The target is an HPF/RaiA family ribosome-associated protein from Noviherbaspirillum saxi, possibly a single domain of it. Its binding site spans two helices and their adjoining loops, mixing nonpolar and charged side chains. The binder is a helical minibinder of 67 residues.

Target sequence: MGAPFPPEILMKPTIVAKGVKLPQVLRDYVVRRLQFALSHAREAIGAVVVRISDQNGPKGGVDKQCRIQITVPGMPSIIVSSKAGRIAEAIDLCAHRAALAIDRLRSRTRSIEHARFPALDS

Starting binder: SARERRLKAKLWARIKETMERLGGKPEDAAEIFDIAVREISDFREENLEKHFKQIEESIKAYVAEQQ

Predicted starting complex, target first:
Amino acid sequence: MGAPFPPEILMKPTIVAKGVKLPQVLRDYVVRRLQFALSHAREAIGAVVVRISDQNGPKGGVDKQCRIQITVPGMPSIIVSSKAGRIAEAIDLCAHRAALAIDRLRSRTRSIEHARFPALDS
Amino acid sequence: SARERRLKAKLWARIKETMERLGGKPEDAAEIFDIAVREISDFREENLEKHFKQIEESIKAYVAEQQ
């Protein structure tokens, strides 16, 4: 257990709903799902904004959208999106995509660092 | 697994019943169930009642907020 990370970055995403009711149970799920998906990289990310919308309202089908924007200091923001028939499903898929995107960014950064500084003689 | 599917069916039935009893909309029960299934990582008989008690509190809050 090392030094604590600033929990407010991952504990308090900004959640915006458009064209859909987003009750507290779903807002709480967003927080928990993002903590699960992003906690391994919390020191690398800043603000998180989650936008949830409903394209067609009461009709069924694949009409719920989730968009997550993550500020990464010193790098372009990560933006991922998803669509699903249920809001929780859209959140889950989008959070998964966000985790993959942050991991790819961290891996790419690590690779650039190694290429710029060739291994020194031992 | 067949055991996991049976336990999920029991959970679904209880969520539906609770939502109806508390005056919630039947279509909203599916969202609560979907959240529950995504968050419960170990569907075991001995844990089901504990999980349901936590879910019942979420249903109460959800129905109250819809009013």
């Amino acid at each position: 257990m090392g030094a604590p990370f600033p929990p407010e970055i991952l504990m308090k995403p900004t959640i915006v709903a458009k064209g859909v009711k987003l009750p507290q149970v779903l807002r709480d799920y967003v927080v928990r799902r993002l903590q699960f998906a992003l906690s391994h990289a919390r020191e690398a990310i800043g603000a998180v904004v989650v936008r949830i919308s409903d394209q067609n309202g009461p009709k069924g089908g694949v009409d719920k959208q989730c968009r997550i924007q993550i500020t990464v200091p010193g790098m372009p923001s990560i933006i991922v999106s998803s669509k699903a028939g249920r809001i929780a499903e859209a959140i889950d898929l989008c959070a998964h995509r966000a985790a993959l995107a942050i991991d790819r960014l961290r891996s790419r950064t690590r690779s650039i660092e190694h290429a710029r500084f060739p291994a020194l003689d031992s | 697994s067949a055991r996991e599917r049976r336990l999920k069916a029991k959970l679904w039935a209880r969520i539906k019943e609770t939502m109806e009893r508390l005056g919630g909309k039947p279509e909203d029960a599916a969202e609560i169930f979907d959240i529950a299934v995504r968050e419960i990582s170990d569907f075991r008989e001995e844990n089901l009642e504990k999980h349901f008690k936590q879910i019942e509190e979420s249903i109460k809050a959800y129905v109250a907020e819809q009013q």

Every structure and binding outcome here is computed, and none has been measured. Mutations are always in the binder. Each mutant is made from the best design so far, and its mutations are kept only if it outranks that design.

## Mutant 1: positions 35, 62 and 66

Ile35, in binder helix 2, rests against the target's Val25, Leu26 and Tyr29. In helix 3, Tyr62 meets target Pro23 and Val25, while Gln66 grazes target Lys21 and Pro23. Do Ile35 to Ala, Tyr62 to Phe and Gln66 to Asn undermine what the starting design does well?

Result: No, they are predicted to build on it, and all three are kept. Ala35 retains Val25 and Leu26, Phe62 lies along target Lys21, Leu22 and Pro23, and Asn66 hydrogen-bonds to Lys21. Binder Ser58 gains a hydrogen bond to the Val25 backbone, while binder Glu65 loses its bond to target Gln24. The smaller side chains may let the helices settle differently, though no single mutation can be credited.

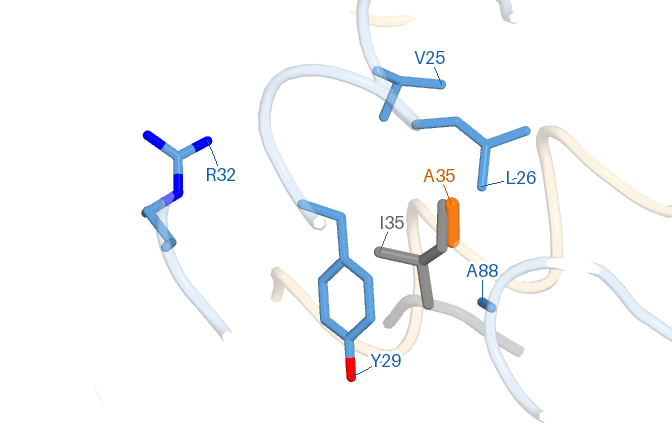
Ile35 to Ala near target Val25, Leu26 and Tyr29, with the old side chain gray, the new one orange and target residues blue. The close-ups each come from a single predicted structure, whose polar contacts are dashed; the discussion ignores those that don't recur across predictions.

## Mutant 2: positions 30, 31 and 38

In helix 2, Ala30 brushes target Arg86. Glu31 contacts target Arg86 and Ile87, hydrogen-bonding to the latter's backbone. Arg38 lies against target Tyr29 and Ala88 and forms a salt bridge with Asp92. Are Ala30 to Arg, Glu31 to Phe and Arg38 to Lys favourable for binding?

Result: Strongly unfavourable, by prediction, and no reliable complex emerges. Phe cannot make Glu31's side-chain hydrogen bond, and Arg30 may repel Arg86, but the causes cannot be separated.

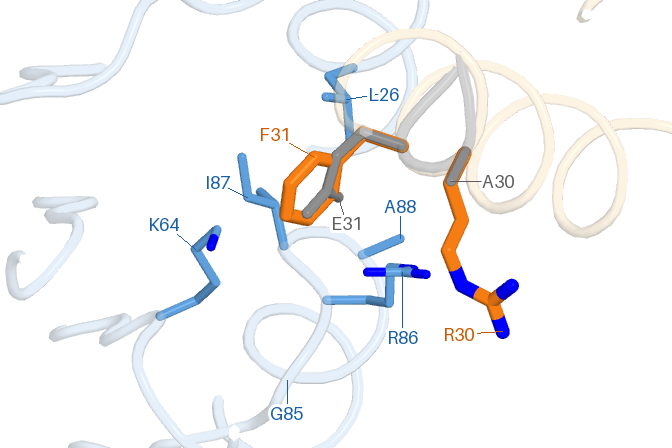
Glu31 to Phe and Ala30 to Arg, laid onto the earlier pose, near target Arg86 and Ile87.

## Mutant 3: positions 39, 58 and 62

Glu39, in helix 2, touches target Tyr29 and pairs with Arg32. Ser58 bonds to the target's Val25 backbone, and Phe62 covers its Lys21 to Pro23 loop. Could Glu39 to Asp, Ser58 to Asp and Phe62 to Leu give a tighter hold?

Result: No, the predicted hold is far looser, with no dependable placement. Shorter side chains at 39 and 62, or a charge against the target backbone at 58, could each contribute.

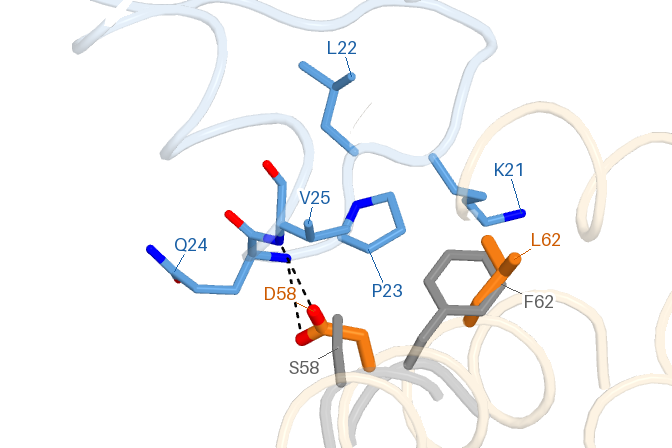
Ser58 to Asp and Phe62 to Leu beside target Lys21 through Val25.

## Mutant 4: position 62

The ring of Phe62 lies along target Lys21, Leu22 and Pro23. Does Phe62 to Arg make a better, worse or equivalent binder?

Result: Equivalent in the prediction, so Phe62 stays. The binder adopts a different pose, with Arg62 touching target Glu89 and forming a salt bridge with Asp92. The tie therefore says little about whether Arg suits the original loop.

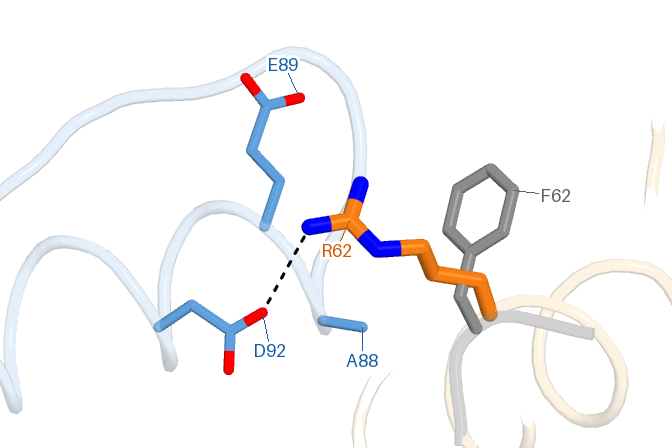
Phe62 to Arg, with the old binder laid onto the new pose, near target Glu89 and Asp92.

## Mutant 5: position 39

Glu39 sits against target Tyr29 and pairs with the positive Arg32. Which way does affinity move with Glu39 to Lys?

Result: Predicted affinity moves sharply downward, and the binder finds no convincing pose. A positive charge facing Arg32 probably turns attraction into repulsion.

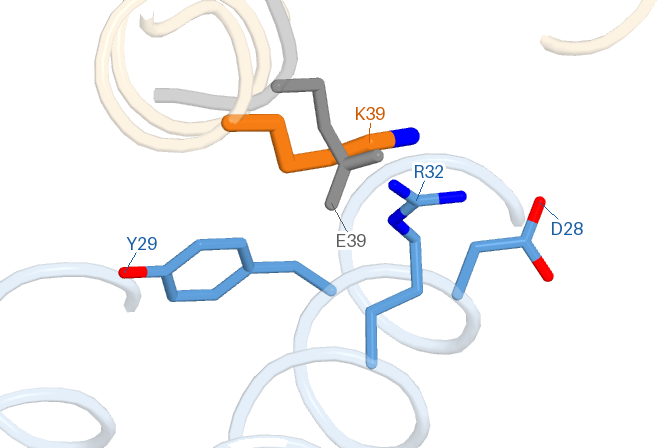
Glu39 to Lys near target Asp28, Tyr29 and Arg32.

## Mutant 6: position 39

Glu39 has the same target partners, Tyr29 and Arg32. Is the Glu39 to Met mutant worse at binding than the best design so far?

Result: No, it is predicted to be far better, and Met39 is kept. It nestles against target Asp28, Tyr29 and Arg32, and its backbone hydrogen-bonds to Arg32. A flexible, uncharged chain lying along their carbon atoms seems worth more than the lost salt bridge.

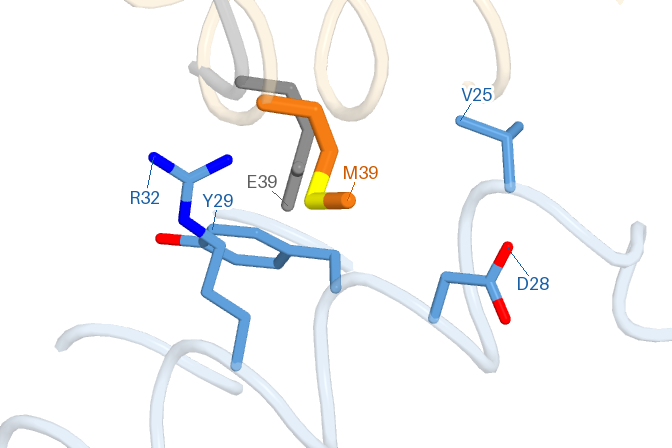
Glu39 to Met among target Val25, Asp28, Tyr29 and Arg32.

## Mutant 7: position 2

Ala2, in helix 1, has no persistent contact with the target. Does Ala2 to Gly undermine the best design so far?

Result: No, predicted binding keeps pace, and Ala2 stays. Gly2 also sits clear of the target, which probably explains the tie.

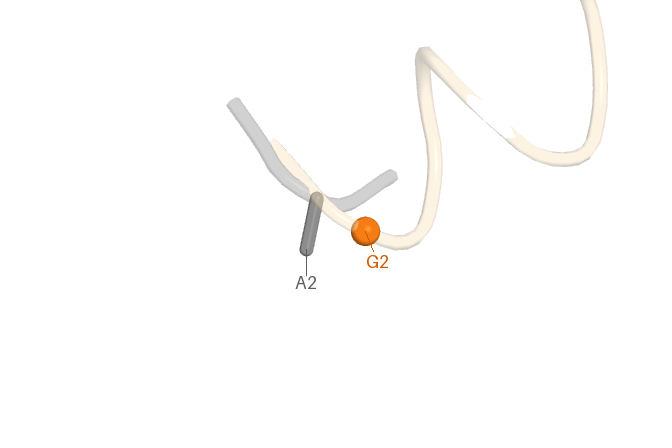
Ala2 to Gly, with no target residue near enough to draw.

## Mutant 8: positions 30, 32 and 34

In helix 2, Ala30 grazes target Arg86, Ile32 contacts target Pro23 and Val25, and Asp34 forms a salt bridge with Arg86. Are Ala30 to Phe, Ile32 to Val and Asp34 to Asn favourable?

Result: They are predicted to be very unfavourable. Phe30 leans on Arg86 and Val32 keeps both partners, but neutral Asn34 only skims Arg86 and target Ala88. The lost charge pair is a plausible cause, as is the bulk at 30.

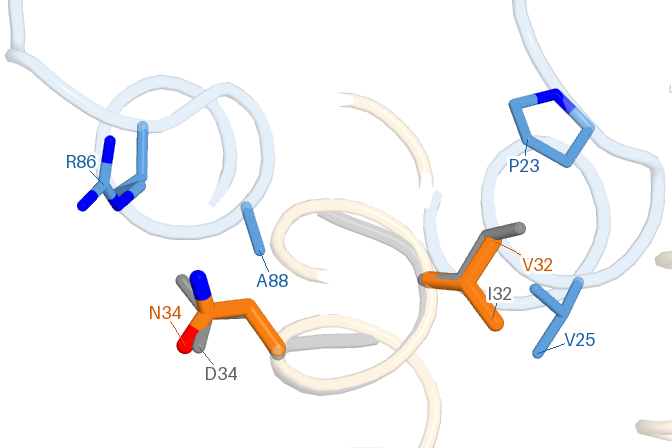
Ile32 to Val and Asp34 to Asn with target Pro23, Val25, Arg86 and Ala88.

## Mutant 9: position 30

Ala30 makes only glancing contact with target Arg86. Could Ala30 to Trp tighten the hold?

Result: No, the modelled hold is much looser. Trp30 presses against Arg86 and binder Arg38 gains contact with target Glu89, but binder Asp34 loses its salt bridge to Arg86. The large ring probably disturbs that pairing.

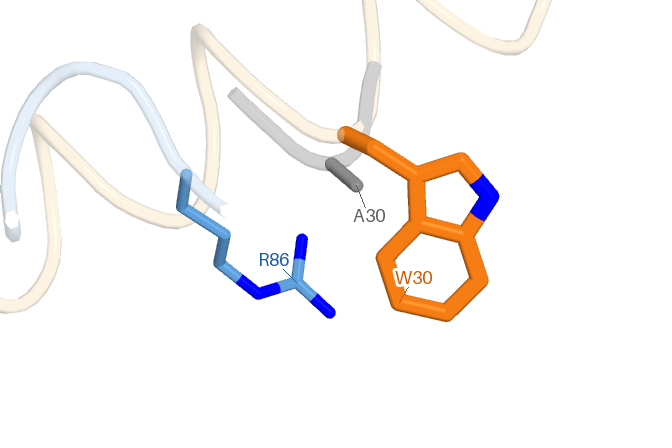
Ala30 to Trp beside target Arg86.

## Mutant 10: positions 30, 31 and 35

Ala30 brushes target Arg86, Glu31 contacts it and bonds to the target's Ile87 backbone, and Ala35 meets target Val25 and Leu26. Do Ala30 to Phe, Glu31 to Gln and Ala35 to Val make a better, worse or equivalent binder?

Result: A far worse binder is predicted. Phe30 makes no lasting contact, Gln31 loses the hydrogen bond, and Val35 reaches target Tyr29. Binder Arg38 comes close to the like-charged Arg86, and Met39 leaves target Asp28. Together these changes suggest that helix 2 sits less well.

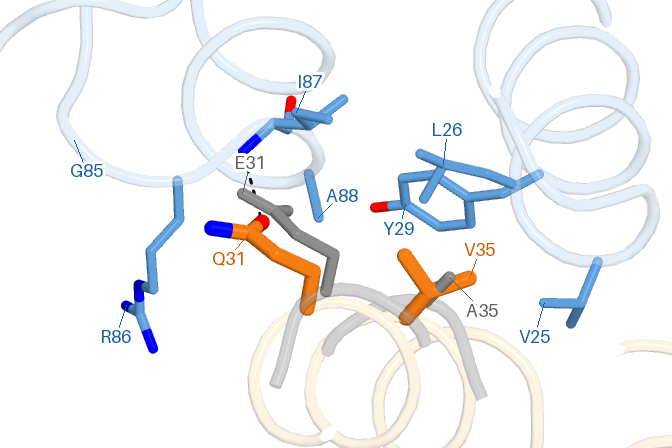
Glu31 to Gln and Ala35 to Val near target Val25, Leu26, Tyr29 and Ile87.

## Mutant 11: position 38

Arg38 lies against target Tyr29 and Ala88 and pairs with Asp92. Which way does affinity move with Arg38 to Glu?

Result: Steeply downward in the prediction, with no trustworthy pose. Glu cannot form that salt bridge and is likely repelled by target Asp92 and nearby Glu89.

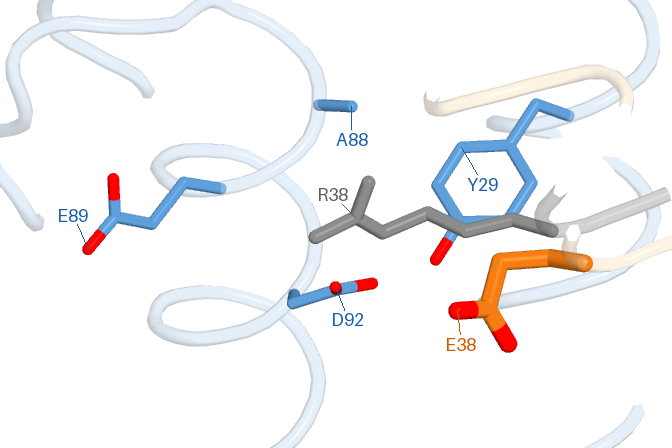
Arg38 to Glu near target Tyr29, Ala88, Glu89 and Asp92.

## Mutant 12: positions 30, 32 and 54

Ala30 skims target Arg86, Ile32 rests on target Pro23 and Val25, and Gln54, in helix 3, makes no steady contact. Is the mutant with Ala30 to Gln, Ile32 to Val and Gln54 to Lys worse at binding?

Result: No, it is predicted to bind better, and all three are kept. Gln30 lies against Arg86, Val32 retains both partners, and Lys54 stays off the target. A slim, neutral side chain may suit Arg86 without displacing binder Asp34, though its effect is not isolated.

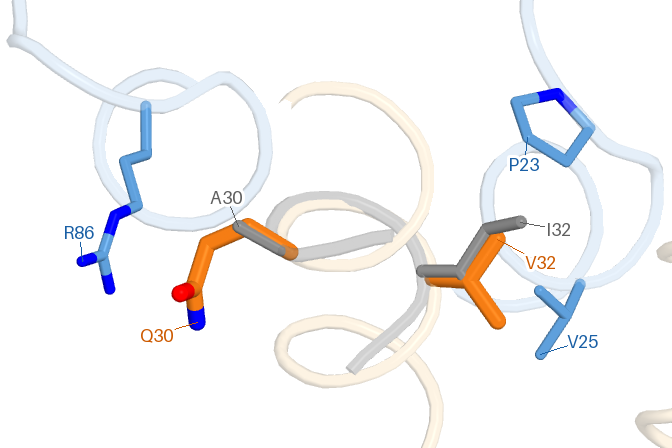
Ile32 to Val and Ala30 to Gln with target Pro23, Val25 and Arg86.

## Mutant 13: positions 34, 41 and 50

Asp34 pairs with target Arg86, while Ser41 in a loop and Lys50 in helix 3 have no regular partners on the target. Do Asp34 to Ser, Ser41 to Pro and Lys50 to Ala undermine the best design so far?

Result: Yes, predicted binding weakens. Ser34 only brushes Arg86 and target Ala88, Pro41 grazes target Arg32, and Ala50 stays clear. The missing salt bridge is the likeliest cause, although proline could also alter the loop.

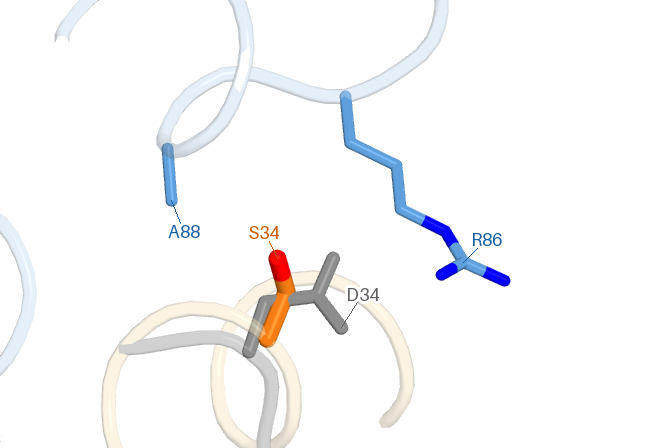
Asp34 to Ser near target Arg86 and Ala88.

## Mutant 14: position 38

Arg38 combines contact with target Tyr29 and Ala88 with its salt bridge to Asp92. Is Arg38 to Trp favourable?

Result: It is predicted to be unfavourable. Trp38 lies against target Tyr29, Arg32, Arg33 and Phe36, and binder Glu31, Ala35 and Met39 gain contacts too. This added packing apparently cannot replace the charge pair with Asp92.

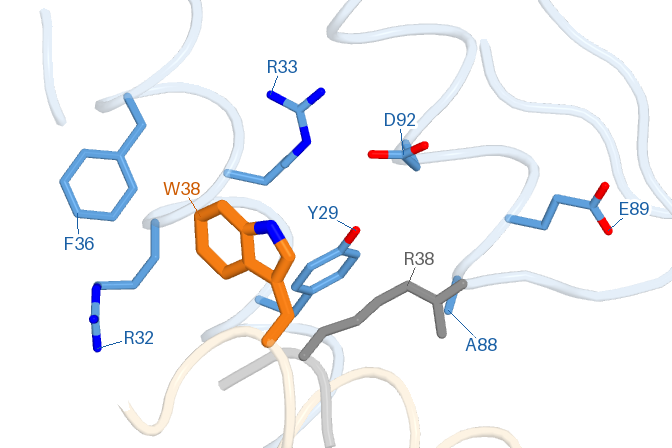
Arg38 to Trp among target Tyr29, Arg32, Arg33, Phe36 and Asp92.

## Mutant 15: position 58

Ser58 now hydrogen-bonds to the backbone of target Gln24 and Val25 and also rests against Val25. Could Ser58 to Ala give a tighter hold?

Result: No, a looser hold is predicted. Ala58 makes only faint contact with Val25. The mutation removes just a hydroxyl, so those hydrogen bonds probably account for the difference.

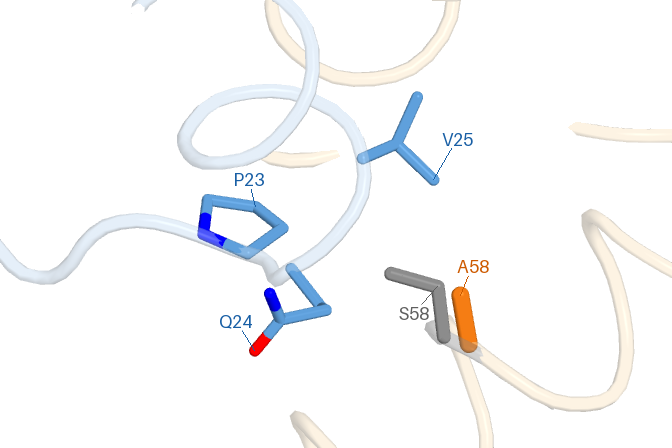
Ser58 to Ala beside target Pro23, Gln24 and Val25.

## Mutant 16: positions 31, 35 and 38

Glu31 bonds to the target's Ile87 backbone, Ala35 meets target Val25 and Leu26, and Arg38 pairs with target Asp92. Do Glu31 to Arg, Ala35 to Tyr and Arg38 to Gly make a better, worse or equivalent binder?

Result: A much worse binder by prediction, with no credible docked arrangement. Arg31 may repel target Arg86, Tyr35 may crowd the interface, and Gly38 gives up the salt bridge. Their individual shares are unknown.

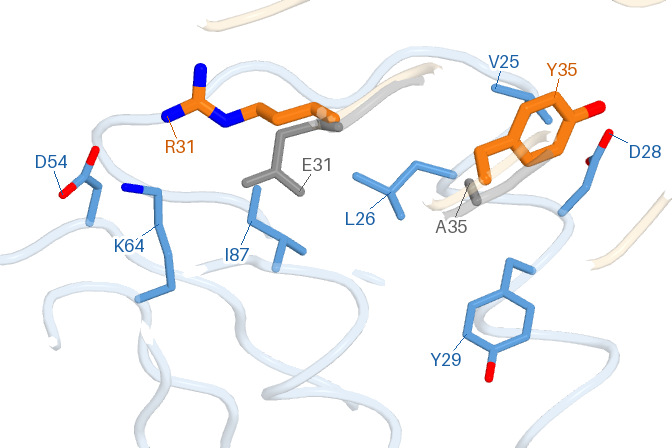
Glu31 to Arg and Ala35 to Tyr, laid onto the earlier pose, near target Val25, Leu26, Tyr29 and Ile87.

## Mutant 17: positions 15, 30 and 61

Gln30 lies against target Arg86, while Ile15 in helix 1 and Ala61 in helix 3 make no sustained target contact. Which way does affinity move with Ile15 to Val, Gln30 to Glu and Ala61 to Lys?

Result: Downward, as predicted affinity goes. Glu30 forms a salt bridge with Arg86, but binder Asp34 loses its own, and Met39 loses its packing against target Arg32. The two acids may compete for Arg86. Val15 and Lys61 stay off the target, though they could act indirectly.

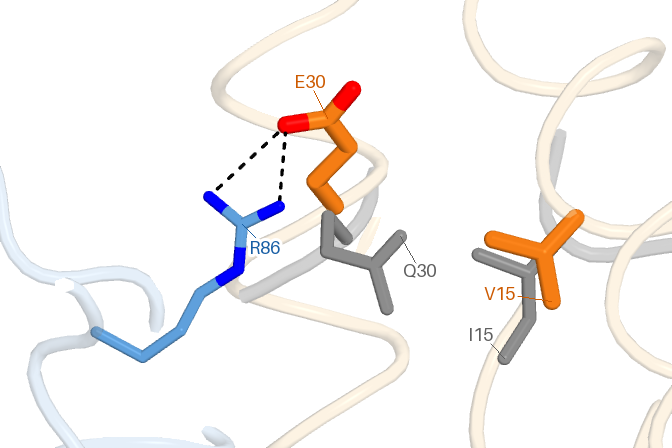
Gln30 to Glu and Ile15 to Val, with target Arg86.

## What the target wants

Mutant 12 is the best design overall, carrying the mutations of mutants 1, 6 and 12. Its interface is confidently modelled, and it is predicted to bind far better than the start.

Final binder: SARERRLKAKLWARIKETMERLGGKPEDAQEVFDAAVRMISDFREENLEKHFKKIEESIKAFVAENQ

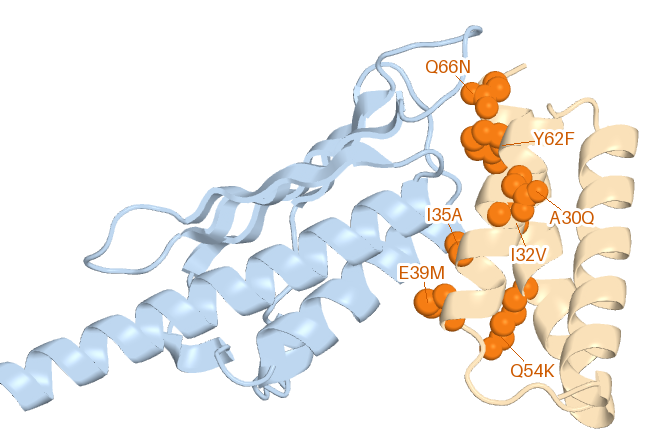
The final complex, with the target pale blue, the binder pale orange and side chains that differ from the start as orange spheres.

The predictions favor an interface carried by binder helix 2 and supported by helix 3. Single mutations give the clearest evidence: flexible, nonpolar Met39 against target Tyr29 and Arg32, positive Arg38 facing target Asp92, and the Ser58 hydroxyl at the backbone of target Gln24 and Val25.

Combined mutations suggest, less firmly, keeping acidic Asp34 paired with target Arg86, neutral Gln30 beside it, and Glu31 at the target's Ile87 backbone. Small nonpolar Val32 and Ala35 appear to suit the patch around target Val25, while Phe62 and Asn66 cover the target's Lys21 loop.

The predictions disfavor Lys at 39, Glu or Trp at 38, loss of the hydroxyl at 58, and large rings at 30. Every mutant seen to lose the salt bridge between binder Asp34 and target Arg86 is predicted to bind worse, even when it gains contacts elsewhere.